# Designing a minibinder for a lipoyl-binding domain

The binder covers a patch of strands and loops on a lipoyl-binding domain-containing protein from Hyphomicrobiales. This surface mixes several glutamates and an arginine with leucine, valine, proline and glycine. All structures and binding outcomes described here come from computation, not measurement.

Target sequence, possibly one domain of the protein: MMDVKVPDNLWATATLPEGVLERWLVPDGATIGAGDPVAAIRLEEALHEVIAPAPGRLAIAAAEGAVMEPGTLLARLDPERTGSA

Starting binder, 66 residues: GPSDAEIERGIAAVEELADRLMRERGFSAREAFAAIRNLMKGTPLYRSTEFKRLFLDAYRDALRAQ

In silico complex, binder last:
Amino acid sequence: MMDVKVPDNLWATATLPEGVLERWLVPDGATIGAGDPVAAIRLEEALHEVIAPAPGRLAIAAAEGAVMEPGTLLARLDPERTGSA
Amino acid sequence: GPSDAEIERGIAAVEELADRLMRERGFSAREAFAAIRNLMKGTPLYRSTEFKRLFLDAYRDALRAQ
């Protein structure tokens, strides 16, 4: 199980350390691949995509509309869970 | 947590203070909202997710207006 967090480099040009999770791009429980965009975060006037760091099953932890800070947990990714549902 | 009325009053106060900082002290929107956040962080009102969302909306609106 690994954490999917807001990347620290997203904040490099931001004045305030808080943004908003605008929407999830995949449903809770989705099987995703490395490099898949999974969420969109609004930071000041810009929208930024969060990219999956590895393949696996995504367990959403943060709700749409939640306030995001550096290191905020967005989801957990279970690379050991392969989808034979 | 804070009531809807407390949140509304708080946002109105933020907007008024930001406007004064920008008009009277020459702050940019970035400077004004950063200063206000520093005053409010750690307070019960600022711990409310709803308040923070509205705070960030006000900030975005001020950035657009400049």
């Amino acid at each position: 199980m690994m954490d999917v967090k807001v990347p620290d480099n997203l904040w490099a040009t931001a004045t305030l350390p808080e943004g908003v999770l605008e929407r999830w791009l995949v449903p809770d429980g989705a099987t995703i691949g490395a490099g898949d965009p999974v969420a969109a975060i609004r930071l000041e006037e810009a929208l930024h995509e969060v990219i999956a760091p590895a393949p696996g099953r995504l367990a959403i932890a943060a709700a749409e509309g939640a306030v995001m800070e550096p290191g905020t947990l967005l989801a957990r990714l279970d690379p050991e869970r392969t989808g034979s549902a | 947590g804070p009531s809807d009325a407390e949140i509304e009053r708080g946002i109105a106060a933020v907007e008024e203070l930001a406007d004064r900082l920008m008009r009277e002290r020459g702050f940019s929107a970035r400077e004004a909202f950063a200063a206000i956040r520093n005053l409010m962080k750690g307070t019960p009102l600022y711990r409310s997710t709803e308040f923070k969302r509205l705070f960030l909306d006000a900030y975005r609106d001020a950035l657009r207006a400049q």

At the start, the binder's second helix forms salt bridges from Arg30 to target Glu44 and from Arg37 to target Glu18. Its third helix runs from target Val67 and Glu69, across Gly19 and Val20, to Glu44 and Glu45. Each round makes substitutions in the template, the best design so far, and is judged against it.

## Round 1: K52R

Q: What does arginine do in place of Lys52, on the third helix?

A: It is expected to help, and K52R enters the template. Arg52 keeps the lysine's contact with target Val67 and its salt bridge to Glu69, but no longer rests against Glu18. Its broader charged group may pair better with the carboxylate.

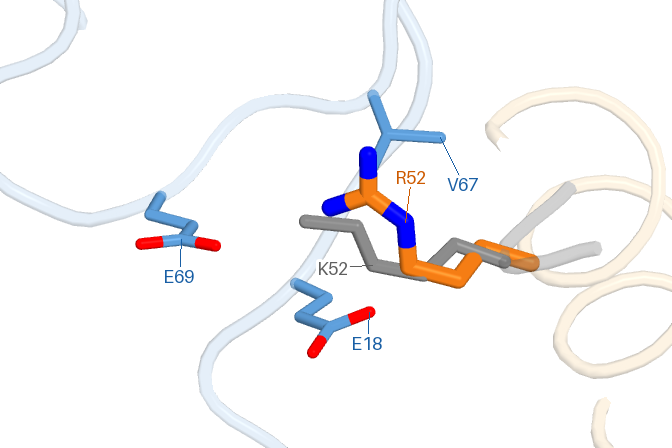
K52R, with the old side chain gray, the new one orange, and target Glu18, Val67 and Glu69 blue. In every panel, a dashed line is a polar contact in that particular model; the text goes by what most predictions agree on, which may be fewer bonds.

## Round 2: R52M and Y59K

Q: How do methionine at 52 and lysine at 59, both on the third helix, fare?

A: The variant is far inferior by the score. In the template, Arg52 pairs with target Glu69, while Tyr59 lies against target Leu16 and hydrogen-bonds to Glu44. The variant cannot be placed reliably, and either substitution could be responsible.

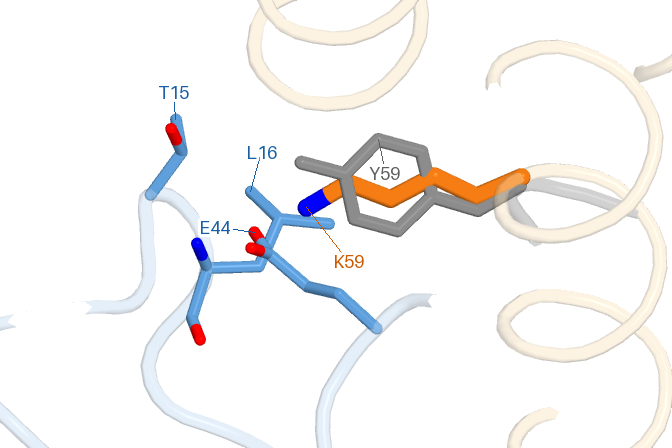
Y59K overlaid on the template's pose, with target Thr15, Leu16 and Glu44.

## Round 3: L63V

Q: What if Leu63, late in the third helix, becomes valine?

A: The design is predicted to bind more weakly, so leucine stays. Leu63 meets target Glu44 and Glu45, whereas the shorter valine reaches only Glu45. Binder Arg37 also loses contact with target Leu16. Reduced packing may explain the drop.

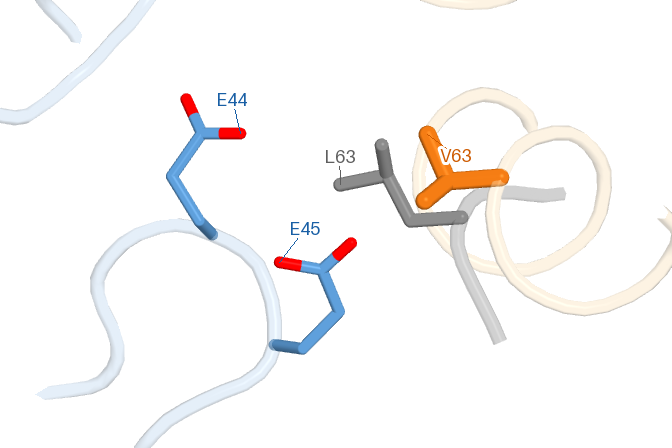
L63V beside target Glu44 and Glu45.

## Round 4: A34R and L56Y

Q: What follows from enlarging Ala34, on the second helix, and Leu56, on the third?

A: The pair is expected to hurt badly. Ala34 only grazes target Leu16, while Leu56 sits against target Glu18 and Gly19. No dependable complex emerges for the variant. Crowding is plausible, though it cannot be pinned on either position.

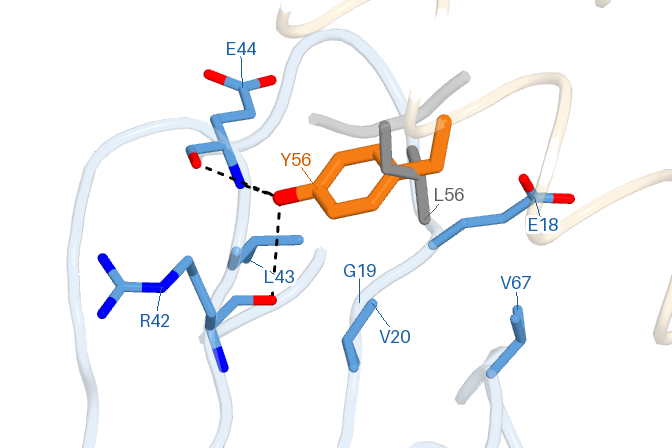
L56Y among target residues including Glu18, Gly19, Val20 and Arg42.

## Round 5: R30P and R60N

Q: What happens with proline at 30, in the second helix, and asparagine at 60, in the third?

A: Binding is predicted to be much weaker, with no trustworthy placement. Template Arg30 hydrogen-bonds to target Thr15 and pairs with Glu44 and Glu45; binder Arg60 leans on target Arg42 and Glu45. Proline cannot form those salt bridges and may disturb the helix, but its effect is not isolated.

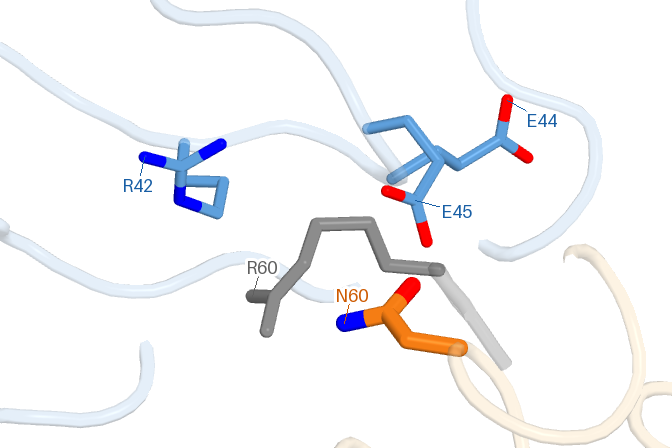
R60N near target Arg42, Glu44 and Glu45.

## Round 6: Q66E

Q: How does glutamate compare with glutamine at the binder's C-terminus?

A: Glutamate is superior by the score, and Q66E is carried forward. Neither residue touches the target consistently, so the contacts do not explain the gain.

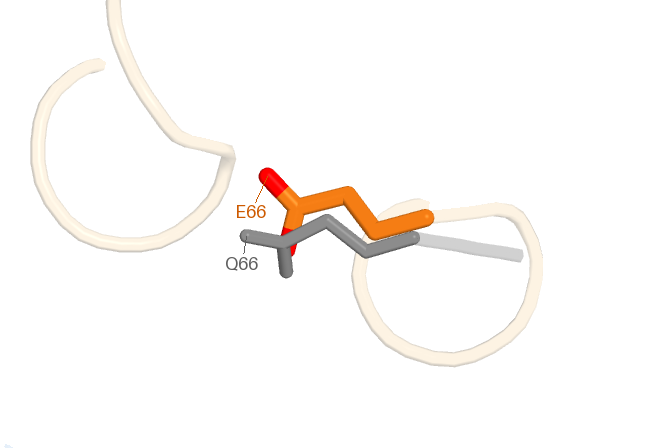
Q66E, with no target residue close enough to draw.

## Round 7: L63V

Q: What does valine at 63 do with Glu66 in place?

A: It is again expected to hurt. Leucine's contact with target Glu44 and Glu45 dwindles to a light brush with Glu45, and binder Arg30 loses its hydrogen bond to target Thr15. In this template, the longer side chain seems to fit better.

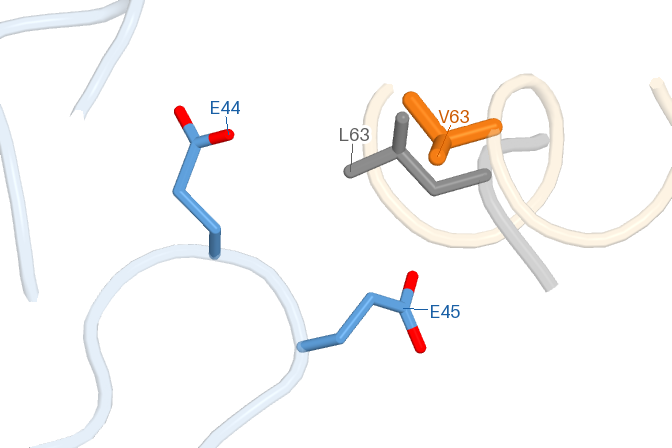
L63V with target Glu44 and Glu45.

## Round 8: L56K and L63S

Q: What if two third-helix leucines become lysine and serine?

A: By the score, the result is far inferior. Leu56 covers target Glu18 and Gly19, and Leu63 covers target Glu44 and Glu45; their replacements have no reliable modelled position. Losing nonpolar packing probably outweighs any attraction between lysine and the acidic surface.

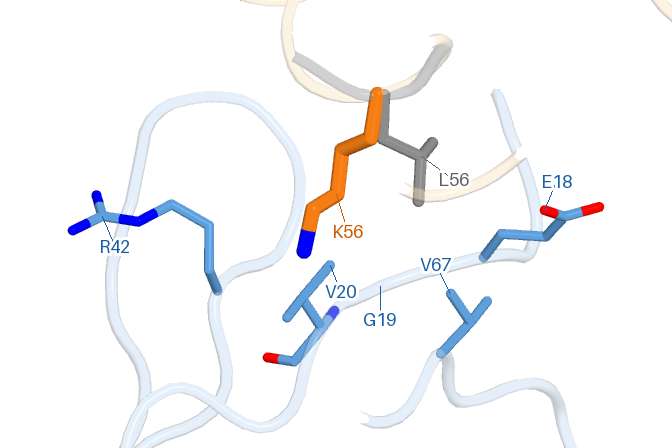
L56K overlaid on the template's pose, with target Glu18, Gly19, Val20, Arg42 and Val67.

## Round 9: R53Q

Q: What is the effect of glutamine in place of Arg53, on the third helix?

A: The variant is predicted to bind far more weakly. Arg53 lies along target Gly65 and Val67, whereas glutamine hydrogen-bonds to the Gly65 backbone. Binder Arg52 gains a salt bridge to target Glu18, and binder Leu56 reaches target Val20, but these do not compensate. Arginine's length or positive charge may be what matters.

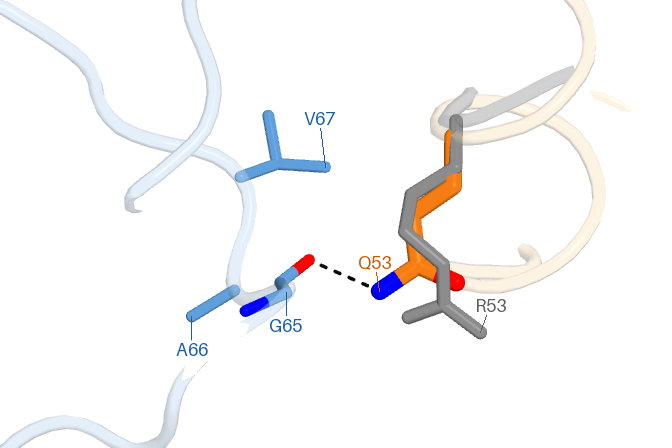
R53Q beside target Gly65, Ala66 and Val67.

## Round 10: Y46N and S48N

Q: What do two asparagines do in the loop before the third helix?

A: The score is essentially unchanged, and the template stays as it is. Tyr46's hydrogen bond and packing with target Glu18 disappear, and position 48 has no lasting contact either way. Binder Arg37 also leaves target Pro17. New contacts, from binder Arg52 to target Glu18 and binder Phe55 to target Leu16, may offset these losses.

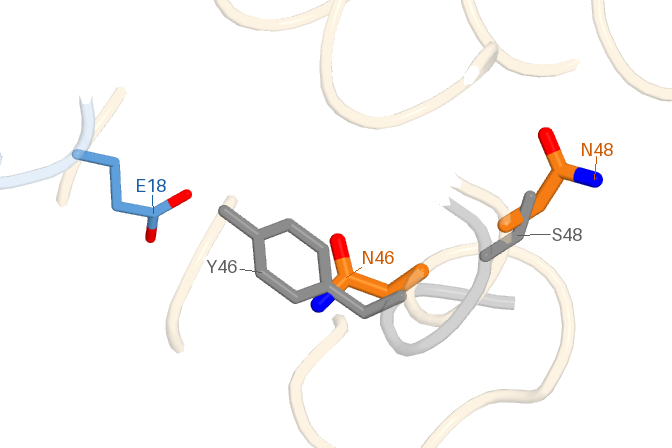
Y46N and S48N with target Glu18.

## Round 11: Y59R

Q: How does arginine fare in place of Tyr59?

A: It is expected to hurt greatly. Tyrosine rests on target Leu16 and Glu44, but with arginine the binder's placement becomes uncertain. Although Glu44 offers an opposite charge, the neighbouring leucine probably favors a less polar partner, which would also fit the result with lysine in round 2.

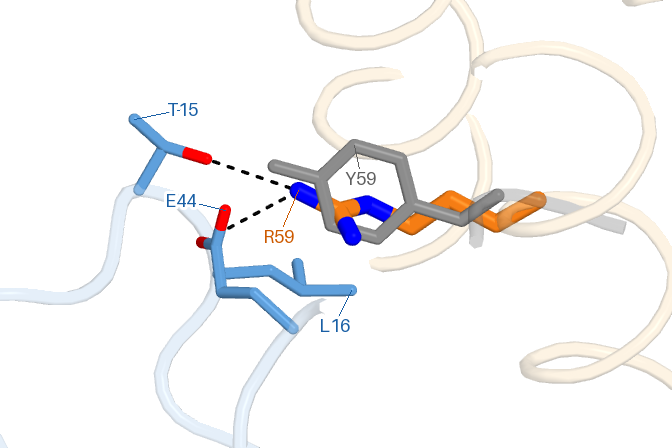
Y59R near target Thr15, Leu16 and Glu44.

## Round 12: R53F

Q: What does an aromatic ring do at position 53?

A: Phenylalanine is far inferior by the score. It settles on target Val20 instead of Gly65 and Val67, while binder Arg52 again gains a salt bridge to target Glu18. Both a polar and a nonpolar neutral residue fall short here, suggesting a need for arginine's charge or reach.

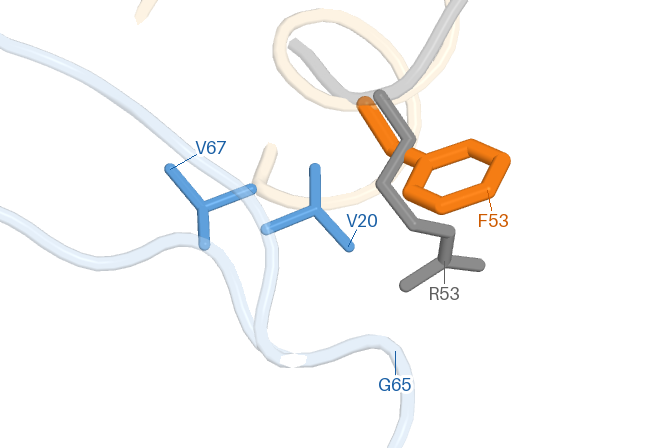
R53F with target Val20, Gly65 and Val67.

## Round 13: L56Q

Q: What happens when Leu56 alone changes, to glutamine?

A: Much weaker binding is predicted. Leucine fits against target Glu18 and Gly19, while the glutamine variant finds no convincing arrangement. Glycine leaves room for close nonpolar packing, and burying an amide there may be costly.

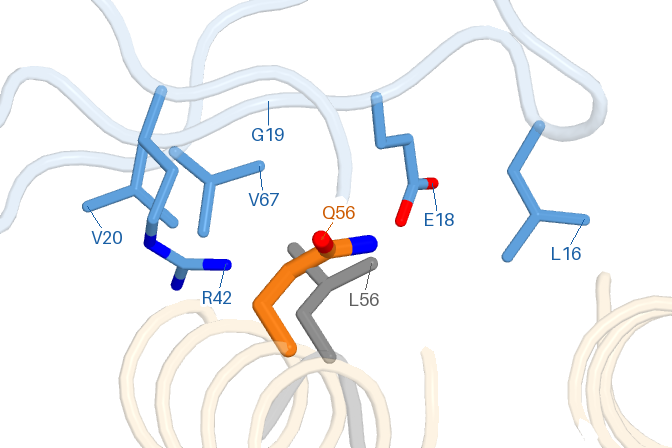
L56Q among target residues including Glu18, Gly19, Val20 and Val67.

## Round 14: L63E

Q: What is the effect of glutamate at position 63?

A: This substitution is expected to hurt severely, and it leaves the bound geometry unresolved. It puts a negative charge where leucine touches target Glu44 and Glu45, so repulsion is a likely cause.

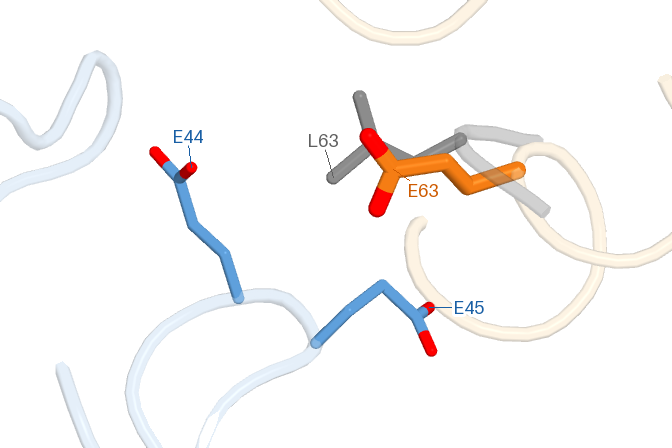
L63E next to target Glu44 and Glu45.

## Round 15: M22A and Y59L

Q: How does alanine at 22, in the first helix, combine with leucine at 59?

A: The design is predicted to bind more tightly and becomes the template. Position 22 has no regular target contact before or after. Leu59 still meets target Leu16 and Glu44 without tyrosine's hydrogen bond, suggesting that packing is what counts there.

Elsewhere, binder Arg30 trades its hydrogen bond to target Thr15 for packing against Glu44. Binder Leu56 gains contact with target Val20 and a backbone hydrogen bond to Arg42. Neither substitution can be credited alone.

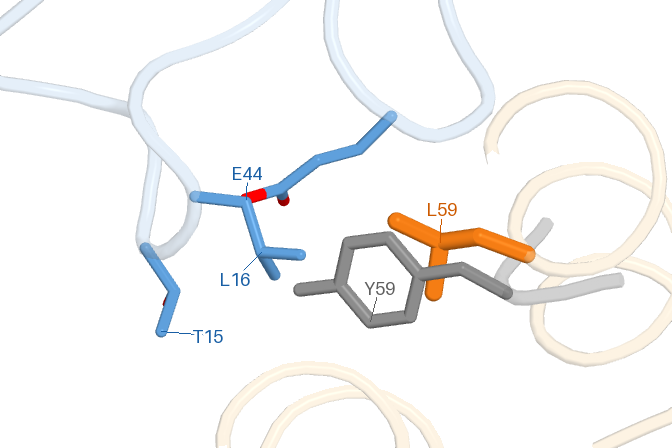
Y59L beside target Thr15, Leu16 and Glu44.

## Round 16: D57E

Q: What if Asp57, on the third helix, is lengthened to glutamate?

A: The variant is far inferior by the score. Asp57 forms a salt bridge with target Arg42, whereas glutamate yields no credible complex. Since the charge is unchanged, the pairing may depend on aspartate's shorter reach.

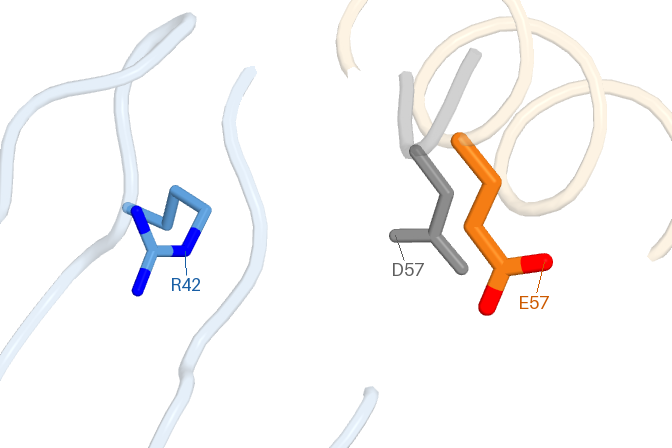
D57E with target Arg42.

## Round 17: L56Y and D57R

Q: What do tyrosine at 56 and arginine at 57 do together?

A: They are expected to hurt a great deal, and the binder cannot be positioned with confidence. Leu56 now nestles among target Glu18, Gly19, Val20 and Val67, where tyrosine may be too large. Arg57 would replace an attraction to target Arg42 with a like charge. Either could account for the result.

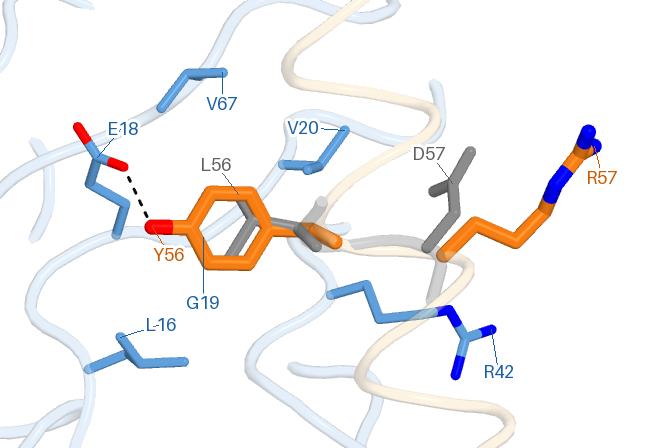
L56Y and D57R with target residues including Gly19, Val20, Arg42 and Val67.

## Round 18: Y46W and D57Y

Q: How do tryptophan at loop position 46 and tyrosine at 57 fare?

A: This design is predicted to bind much more weakly. Trp46 only skims target Glu18, losing the hydrogen bond. Tyr57 touches target Val20 and hydrogen-bonds to Glu22, but the salt bridge to Arg42 is gone.

Among other shifts, binder Arg52 loses its pairing with target Glu69, while target Arg42 loses its hydrogen bond to binder Leu56 and comes near binder Arg64. Poorer charge matching may be to blame, though the two substitutions are not separated.

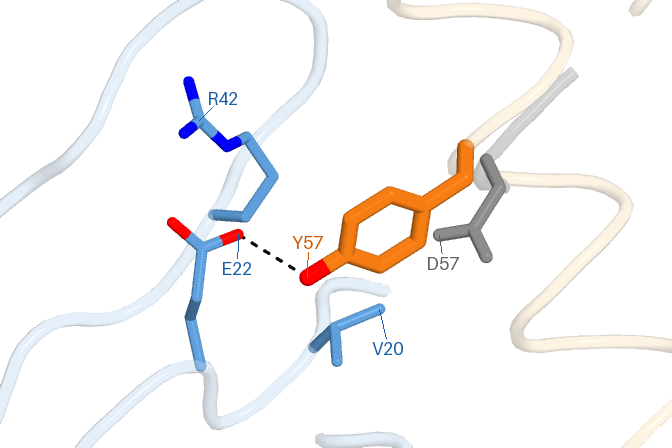
D57Y near target Val20, Glu22 and Arg42.

## Round 19: E50A and L63V

Q: What happens when valine at 63 comes with alanine at 50, early in the third helix?

A: The pair is superior by the score, and both are kept. Position 50 has no persistent target contact in either form. Val63 keeps only target Glu45, which binder Arg64 now also touches. Removing Glu50 may ease long-range repulsion from the acidic target. However, L63V alone was tried only in earlier templates, so the credit cannot be divided.

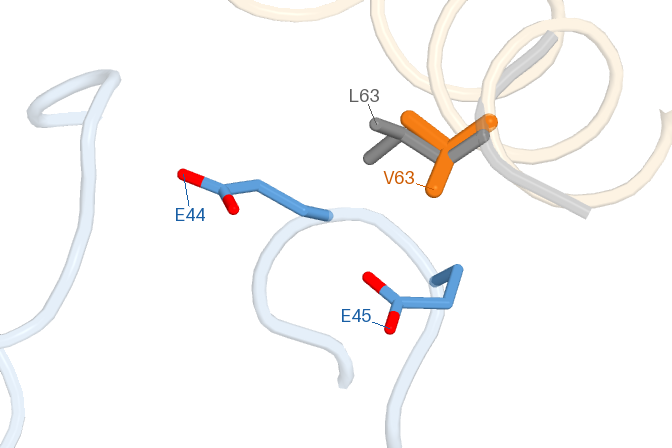
L63V alongside target Glu44 and Glu45.

## The resulting design

The best design comes from round 19 and carries M22A, E50A, K52R, Y59L, L63V and Q66E. It is far superior to the start by the score, and its interface is modelled with confidence.

Final sequence: GPSDAEIERGIAAVEELADRLARERGFSAREAFAAIRNLMKGTPLYRSTAFRRLFLDALRDAVRAE

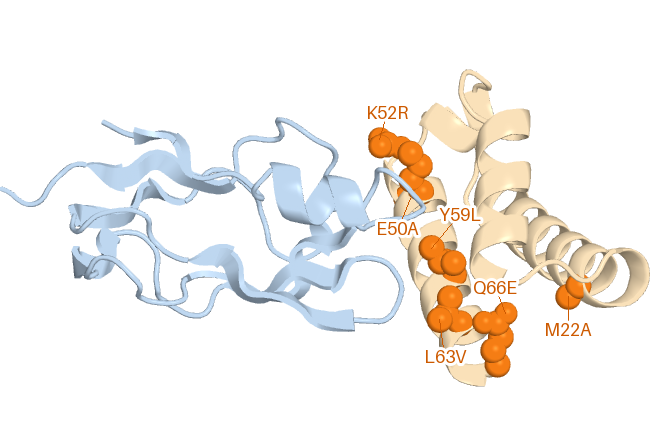
The whole final complex, with the target pale blue, the binder pale orange, and side chains that differ from the start as orange spheres.

## What this target wants from a binder

The predictions favor a nonpolar centre on the binder's third helix. Leucine suits position 56, over target Glu18, Gly19, Val20 and Val67. Position 59 takes an uncharged packing residue, leucine or tyrosine, against target Leu16 and Glu44. Position 63 takes an aliphatic residue by target Glu45, with leucine preferred in direct comparisons and valine accepted alongside E50A.

Around that centre, they favor specific charged residues: binder Arg53 near target Gly65, and binder Asp57 opposite target Arg42. Arginine is preferred to lysine at 52, against target Val67, although its salt bridge to Glu69 is absent from the final model. Binder Arg30 pairs with target Glu44 and Glu45, and binder Arg37 with target Glu18, but neither arginine is tested alone. Binder Tyr46 appears more dispensable.

The predictions argue against polar or bulky residues at 56, positive charge at 59, negative charge at 63, neutral replacements at 53, and even the conservative change to glutamate at 57.